Interviewer: How does a binder cover a surface where exposed tryptophans and other greasy side chains lie among charged ones? That is the problem posed by this site on a winged helix-turn-helix domain-containing protein from unclassified Acidobacteriota.

The target sequence is: MGVTIDQDIGQMAGAIWHALNPHGELSLAQLKKLVEGKKGPVFDWAIGWLTREGKVVIIPKKHSFNIRLK

The starting design, an 86-residue minibinder, is: MSEEERKEVIEELRDTRRSAKMSIKFLKEHPELKDSKGGTAAYWFIELGMRLAAISIKLVKEDKELKKLAEEILKELEEAVKRDLN

Predicted structure:
């Protein structure tokens, strides 16, 4: 119970926020490197969650997908 | 586009496809979790993945191979959502 998927998503969302805050805008590849660790679905689910909540913005570009805090 | 940039875009699209397929499987196999934060996050990521593939089709239209990859991913994910998540 204690370390559930829900807790893992919250912790990853926090890690994503901390990585984006000092850098502003990053590519998704750059962000993934900064939040090193298990890359399984928790990172992607955290991105989906943050995007839906309006906490981050995905910025499509020809050669990357960038992300920044909203 | 440099070869390194192209490789990164391909890898990001493939990662998105793989993770979205895992997310669809998760929701299919765990209906009791669909209303949980995890299930909701998984669903929102699937929708995000399809949207990103759709945008990629428009952005990389001059690169026929990348466009085809994005089109295949979008079609695959839409069919899987329809088949497995209704």
């Amino acid at each position: 119970m204690g370390v559930t998927i829900d807790q893992d998503i919250g912790q990853m969302a926090g890690a994503i926020w901390h990585a984006l805050n000092p850098h502003g805008e990053l590519s998704l590849a750059q962000l993934k490197k900064l939040v090193e660790g298990k890359k399984g679905p928790v990172f992607d689910w955290a991105i989906g969650w943050l995007t839906r909540e309006g906490k981050v913005v995905i910025i499509p570009k020809k050669h990357s997908f960038n992300i920044r805090l909203k | 586009m440099s070869e390194e940039e192209r490789k990164e875009v391909i890898e990001e699209l493939r990662d998105t496809r793989r993770s979205a397929k895992m997310s669809i499987k998760f929701l299919k196999e765990h209906p009791e979790l669909k209303d949980s934060k995890g299930g909701t996050a998984a669903y929102w990521f699937i929708e995000l993945g399809m949207r990103l593939a759709a945008i990629s089709i428009k952005l990389v239209k001059e690169d026929k191979e990348l466009k085809k990859l994005a089109e295949e991913i979008l079609k695959e994910l839409e069919e899987a959502v329809k088949r497995d998540l209704n």

Designer: The structures and binding effects here are all computed, so treat them as plausible estimates rather than measurements. Two binder helices lie across a target helix bearing D44, W45, G48, W49 and R52. The interface extends to the target's I5 and D6 on one side, and to its I58, P60 and F65 on the other. Each variant is compared with the reference, the best design up to that point.

Interviewer: What does S23W do in the binder's first helix?

Designer: It is predicted to diminish binding sharply. S23 touches the target's W45 and hydrogen-bonds to it, whereas the tryptophan variant cannot be placed reliably on the target. The large ring probably lacks room.

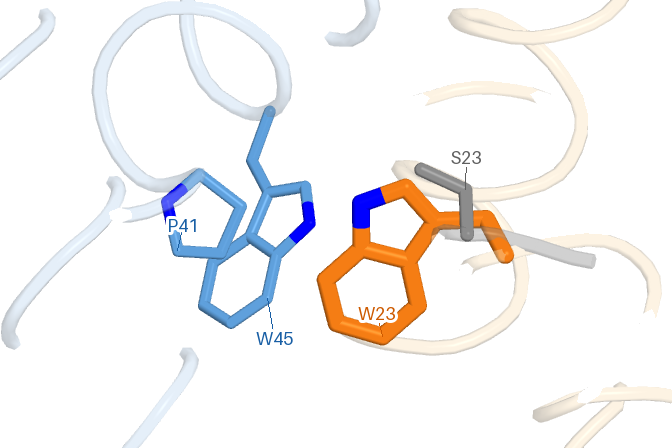
S23W near the target's P41 and W45, with the old side chain in gray, the new one in orange and target residues in blue. These views use one predicted model apiece and draw its polar contacts as dashes; a bond that most other predictions lack is treated as absent in the text.

Interviewer: And A41Y, in the second helix?

Designer: The predicted effect is strongly negative. The methyl group of A41 nestles against the target's W45 and W49. With tyrosine, no dependable bound arrangement emerges, so crowding is a reasonable but unconfirmed explanation.

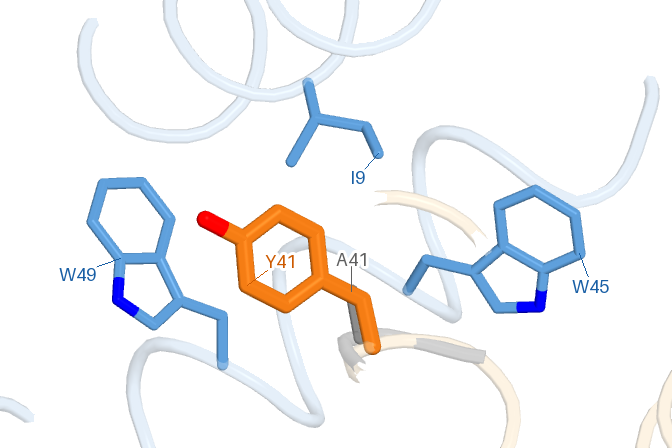
A41Y with the target's I9, W45 and W49.

Interviewer: What about K37I, a turn earlier?

Designer: Predicted binding is essentially unchanged, so K37 stays. Isoleucine meets the target's D6 and W49 as lysine does, although the binder's F26 loses touch with the target's I5. The positive charge seems dispensable.

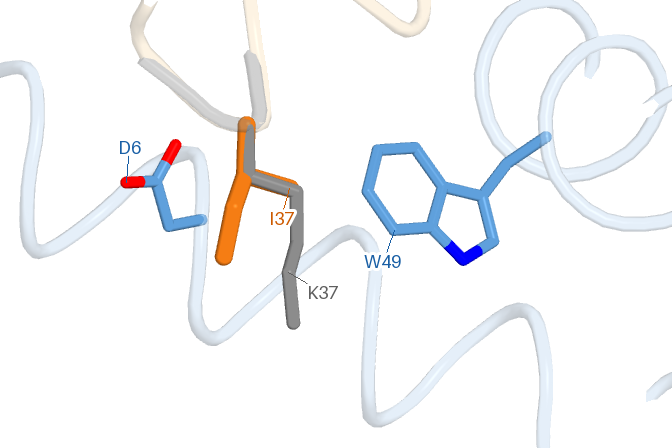
K37I beside the target's D6 and W49.

Interviewer: How does W44A fare in the same helix?

Designer: It is predicted to boost binding, and this variant becomes the reference. The binder's W44 lies against the target's G48, W49 and R52. Alanine keeps the G48 and R52 contacts, and the binder's T40 now reaches that arginine too. Removing the bulky ring may let the helices settle together more comfortably.

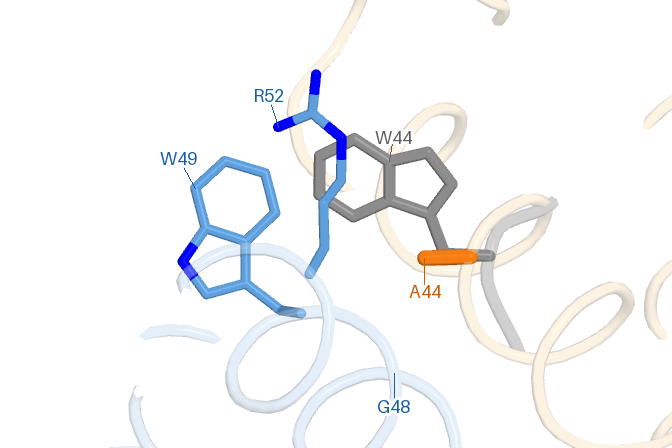
W44A opposite the target's G48, W49 and R52.

Interviewer: With A44 carried forward, what does G38Y do?

Designer: It has a large negative predicted effect. G38, early in the second helix, makes a backbone hydrogen bond to the target's D6. Tyrosine instead bonds to the backbone of the target's I5 and touches its I5, I9 and W45. Meanwhile the binder's S23 and F26 lose their packing against the target's W45 and I5, respectively. The new contacts appear to come at the expense of the existing fit.

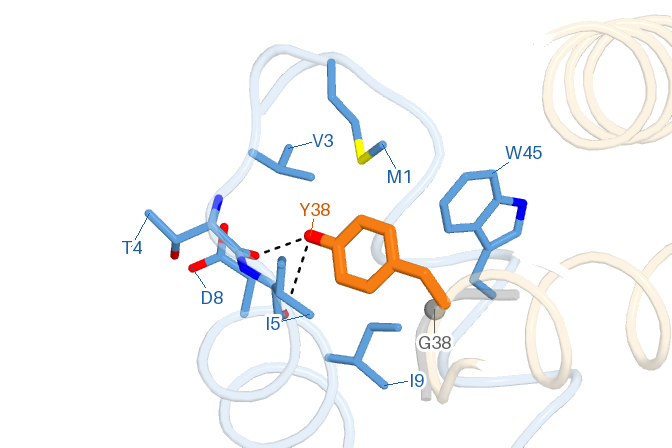
G38Y among target residues including I5, I9 and W45.

Interviewer: What about I57T, farther along that helix?

Designer: The predicted effect is neutral, and the reference stands. Neither side chain makes a lasting contact with the target, which may be why a more polar residue is tolerated.

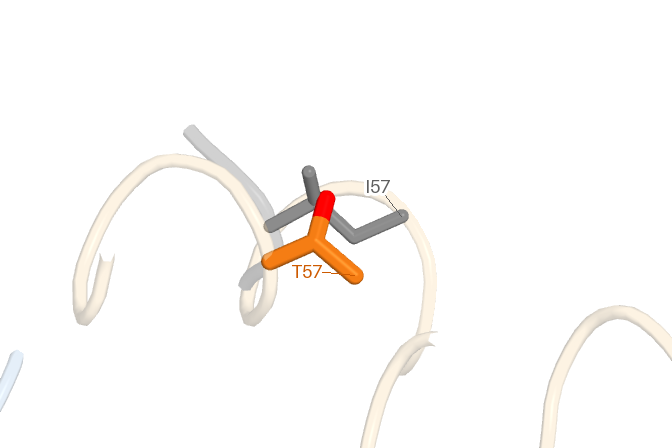
I57T, with no target residue near enough to be shown.

Interviewer: What happens with A41K?

Designer: Binding is predicted to diminish greatly. Alanine's fit against the target's W45 and W49 gives way to an uncertain placement of the binder. Lysine can lie favorably along aromatic rings, but here it is probably too long.

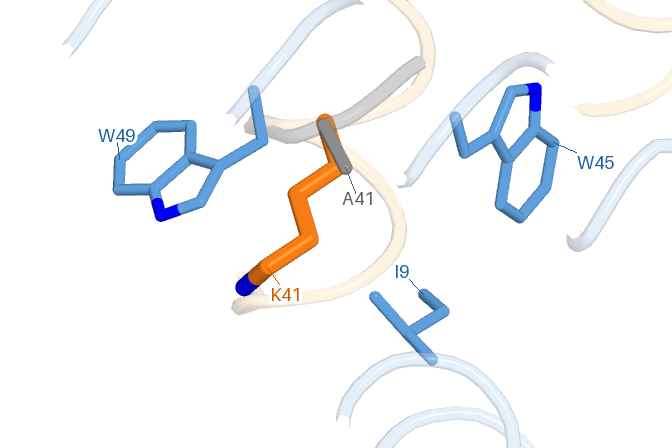
A41K alongside the target's I9, W45 and W49.

Interviewer: And F45K, in the middle of the second helix?

Designer: The predicted effect is heavily negative. Lysine touches the target's D44 and W45, as phenylalanine does. Elsewhere, the binder's L52 gains contact with the target's F65, while the binder's S23 stops resting against W45. No salt bridge to the target's D44 appears, so the mutation probably trades aromatic packing for a poorly compensated charge.

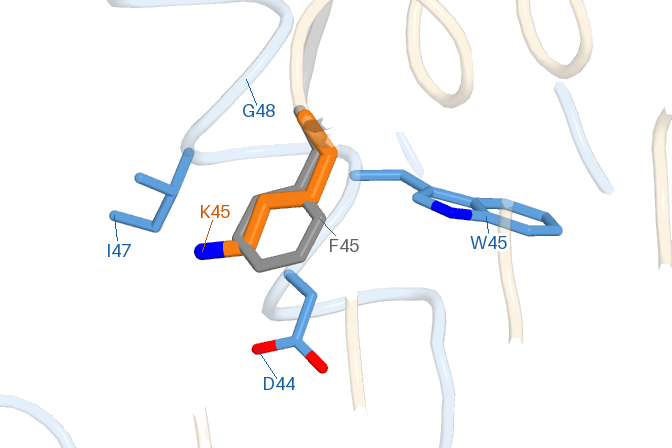
F45K facing the target's D44, W45, I47 and G48.

Interviewer: What does E62S do in the binder's loop?

Designer: It leaves predicted binding about where it is and is not kept. Neither glutamate nor serine engages the target steadily.

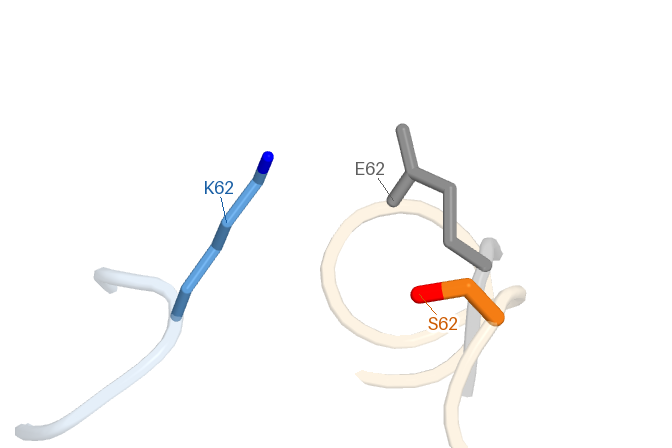
E62S near the target's K62.

Interviewer: Back on the second helix, how about L48D?

Designer: This mutation is predicted to diminish binding severely. L48 sits against the target's T51 and I58. Aspartate keeps both neighbors and adds a hydrogen bond to T51, while the binder's F26 loses the target's I5. That bond probably cannot repay the cost of stripping water from a carboxylate.

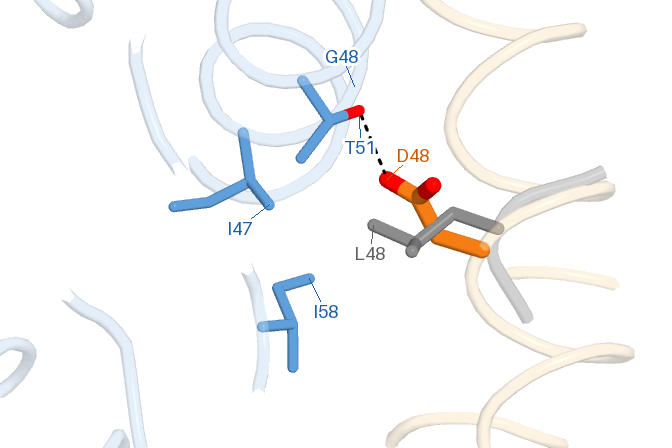
L48D with the target's I47, G48, T51 and I58.

Interviewer: And L52G, a turn farther on?

Designer: Its predicted effect is also strongly negative. In the reference, L52 leans on the target's I58 and P60, whereas glycine only grazes the target's P60 and F65. Lost hydrophobic packing is the likely cause, and glycine may also loosen the helix.

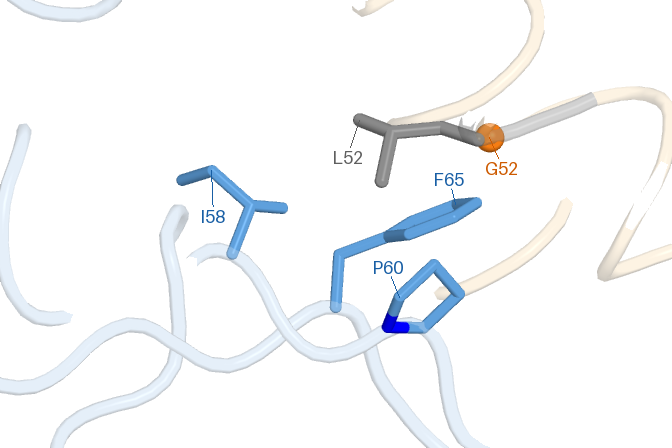
L52G beside the target's I58, P60 and F65.

Interviewer: What comes of T40V?

Designer: No appreciable change in binding is predicted, and T40 remains. Threonine and valine have similar shapes, and both reach from the second helix to the target's W49 and R52. The hydroxyl apparently contributes little.

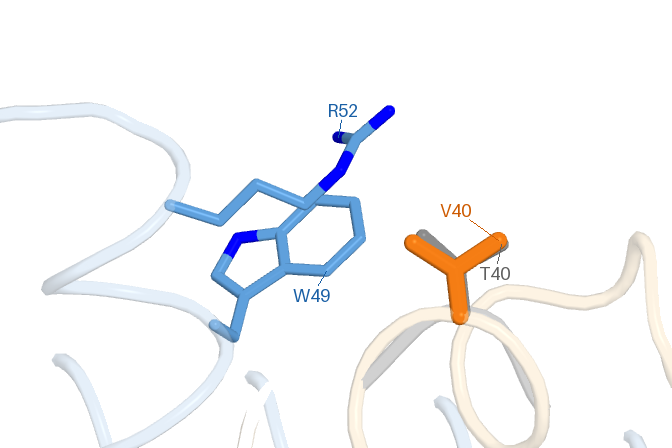
T40V next to the target's W49 and R52.

Interviewer: How does K37N compare with the reference?

Designer: It is predicted to diminish binding. Asparagine retains lysine's contacts with the target's D6 and W49. The binder's F26 loses the target's I5, but that also happens with the neutral K37I, so the contacts don't explain the difference. Perhaps lysine and isoleucine offer useful nonpolar surface that asparagine lacks.

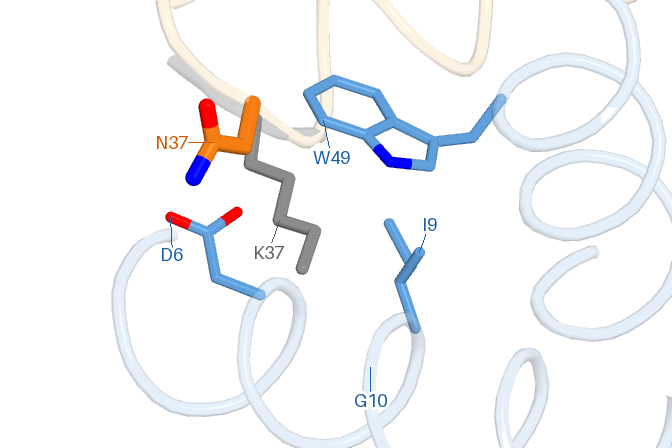
K37N with the target's D6, I9, G10 and W49.

Interviewer: What about G38E?

Designer: The predicted effect is negative. Glutamate touches the target's I5 and W45, but gives up glycine's backbone bond to the target's D6 and brings a like charge close to it. The binder's F26 and L48 lose the target's I5 and T51, respectively, while its L52 gains the target's F65. Both repulsion and a shifted fit may contribute.

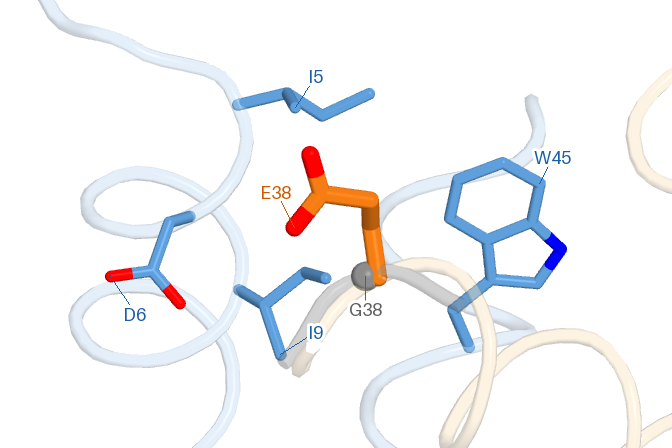
G38E near the target's I5, D6, I9 and W45.

Interviewer: And G38F?

Designer: Binding is predicted to diminish steeply. The ring meets the target's I5, I9 and W45, and the binder's F26 parts from I5. All three replacements for G38 lose the backbone bond to the target's D6, and the aromatic ones fare worst, suggesting that bulk prevents a close approach.

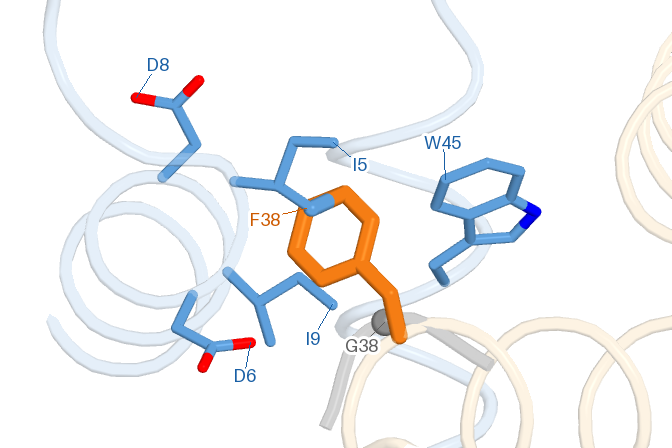
G38F among the target's I5, D6, D8, I9 and W45.

Interviewer: What does A41V do?

Designer: It carries a large negative predicted effect. Alanine tucks against the target's W45 and W49, but with valine the complex has no trustworthy geometry. Even two extra methyl groups may be too much.

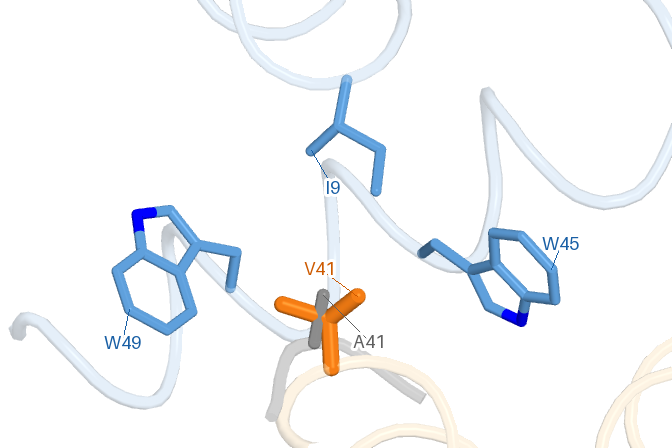
A41V facing the target's I9, W45 and W49.

Interviewer: And A41I?

Designer: That too is predicted to diminish binding drastically. Again the binder's position is uncertain, leaving no new contacts to interpret. Since tyrosine, lysine, valine and isoleucine share this outcome, the simplest inference is that the space beside the target's tryptophans admits only a small residue.

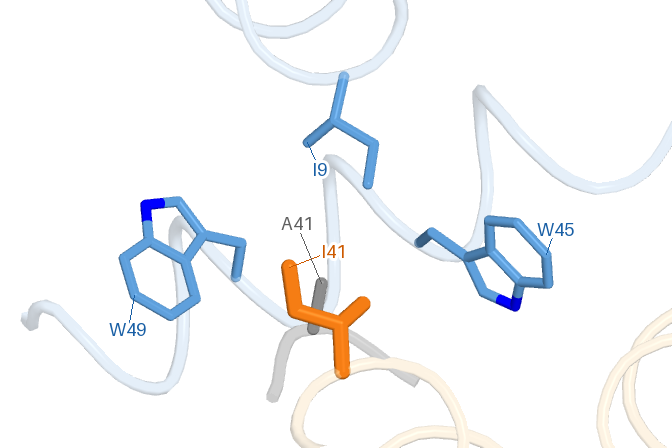
A41I beside the target's I9, W45 and W49.

Interviewer: How about M50L, also in the second helix?

Designer: The predicted effect is positive, so it joins W44A in the reference. Neither residue has a steady target contact, but the interface shifts. The binder's L52 and I55 gain contact with the target's F65, while its E12 and L13 lose it. The binder's E12 also exchanges a salt bridge to the target's K32 for a hydrogen bond to the target's S64. Leucine may act indirectly by adjusting how the binder's helices fit together.

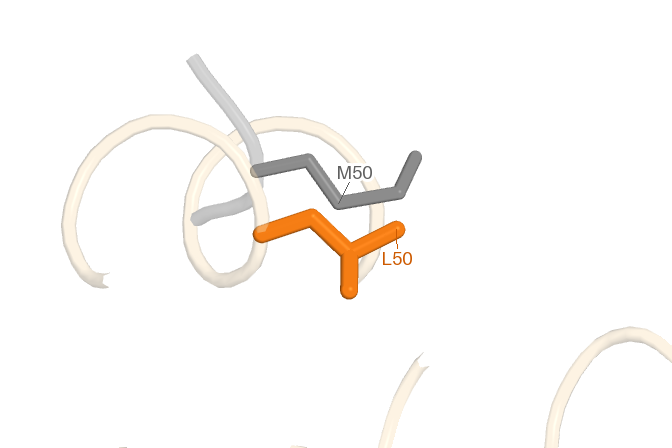
M50L, with no target residue close enough to appear.

Interviewer: On that background, what does S23A do?

Designer: It is predicted to boost binding and is carried forward. Alanine gives up serine's hydrogen bond to the target's W45 but still rests against it. The binder's S19 gains a backbone hydrogen bond to that tryptophan and a contact with the target's P41, and the binder's K37 reaches the target's I9. Unlike tryptophan, a small, helix-favoring residue seems to let the neighboring positions close in.

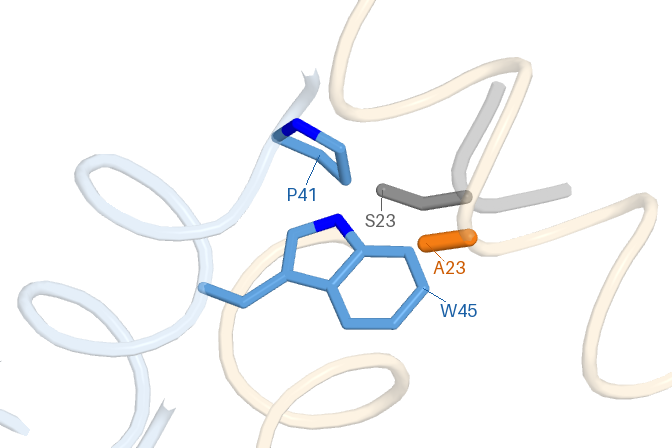
S23A with the target's P41 and W45.

Interviewer: Which design comes out best overall?

Designer: The one combining S23A, W44A and M50L. Together they are predicted to boost binding greatly over the start, and the interface is modelled with confidence.

Its sequence is: MSEEERKEVIEELRDTRRSAKMAIKFLKEHPELKDSKGGTAAYAFIELGLRLAAISIKLVKEDKELKKLAEEILKELEEAVKRDLN

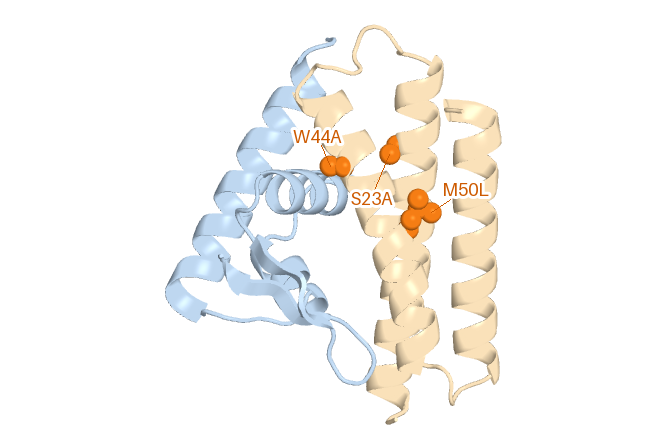
The whole final complex, with the target in pale blue, the binder in pale orange and the side chains changed by S23A, W44A and M50L as orange spheres.

Interviewer: So what does this target want from a binder?

Designer: The predictions favor small residues around the target's W45, G48 and W49: alanine at binder positions 23, 41 and 44, and glycine at 38, whose backbone bonds to the target's D6. Beside these they favor larger hydrophobic side chains, with the binder's F45 against the target's D44 and W45, its L48 against the target's T51 and I58, and its L52 against the target's F65. Leucine is preferred to methionine at binder position 50, away from direct contact.

Polar links from the binder's D15 and S19 to the target's K32 and D44, respectively, persist, though no variant tests them. Binder position 37 accepts lysine or isoleucine better than asparagine, and positions 40, 57 and 62 tolerate the mutations tried. The predictions argue against bulk at binder positions 23, 38 and 41, charge at 45 and 48, and removing the side chain at 52.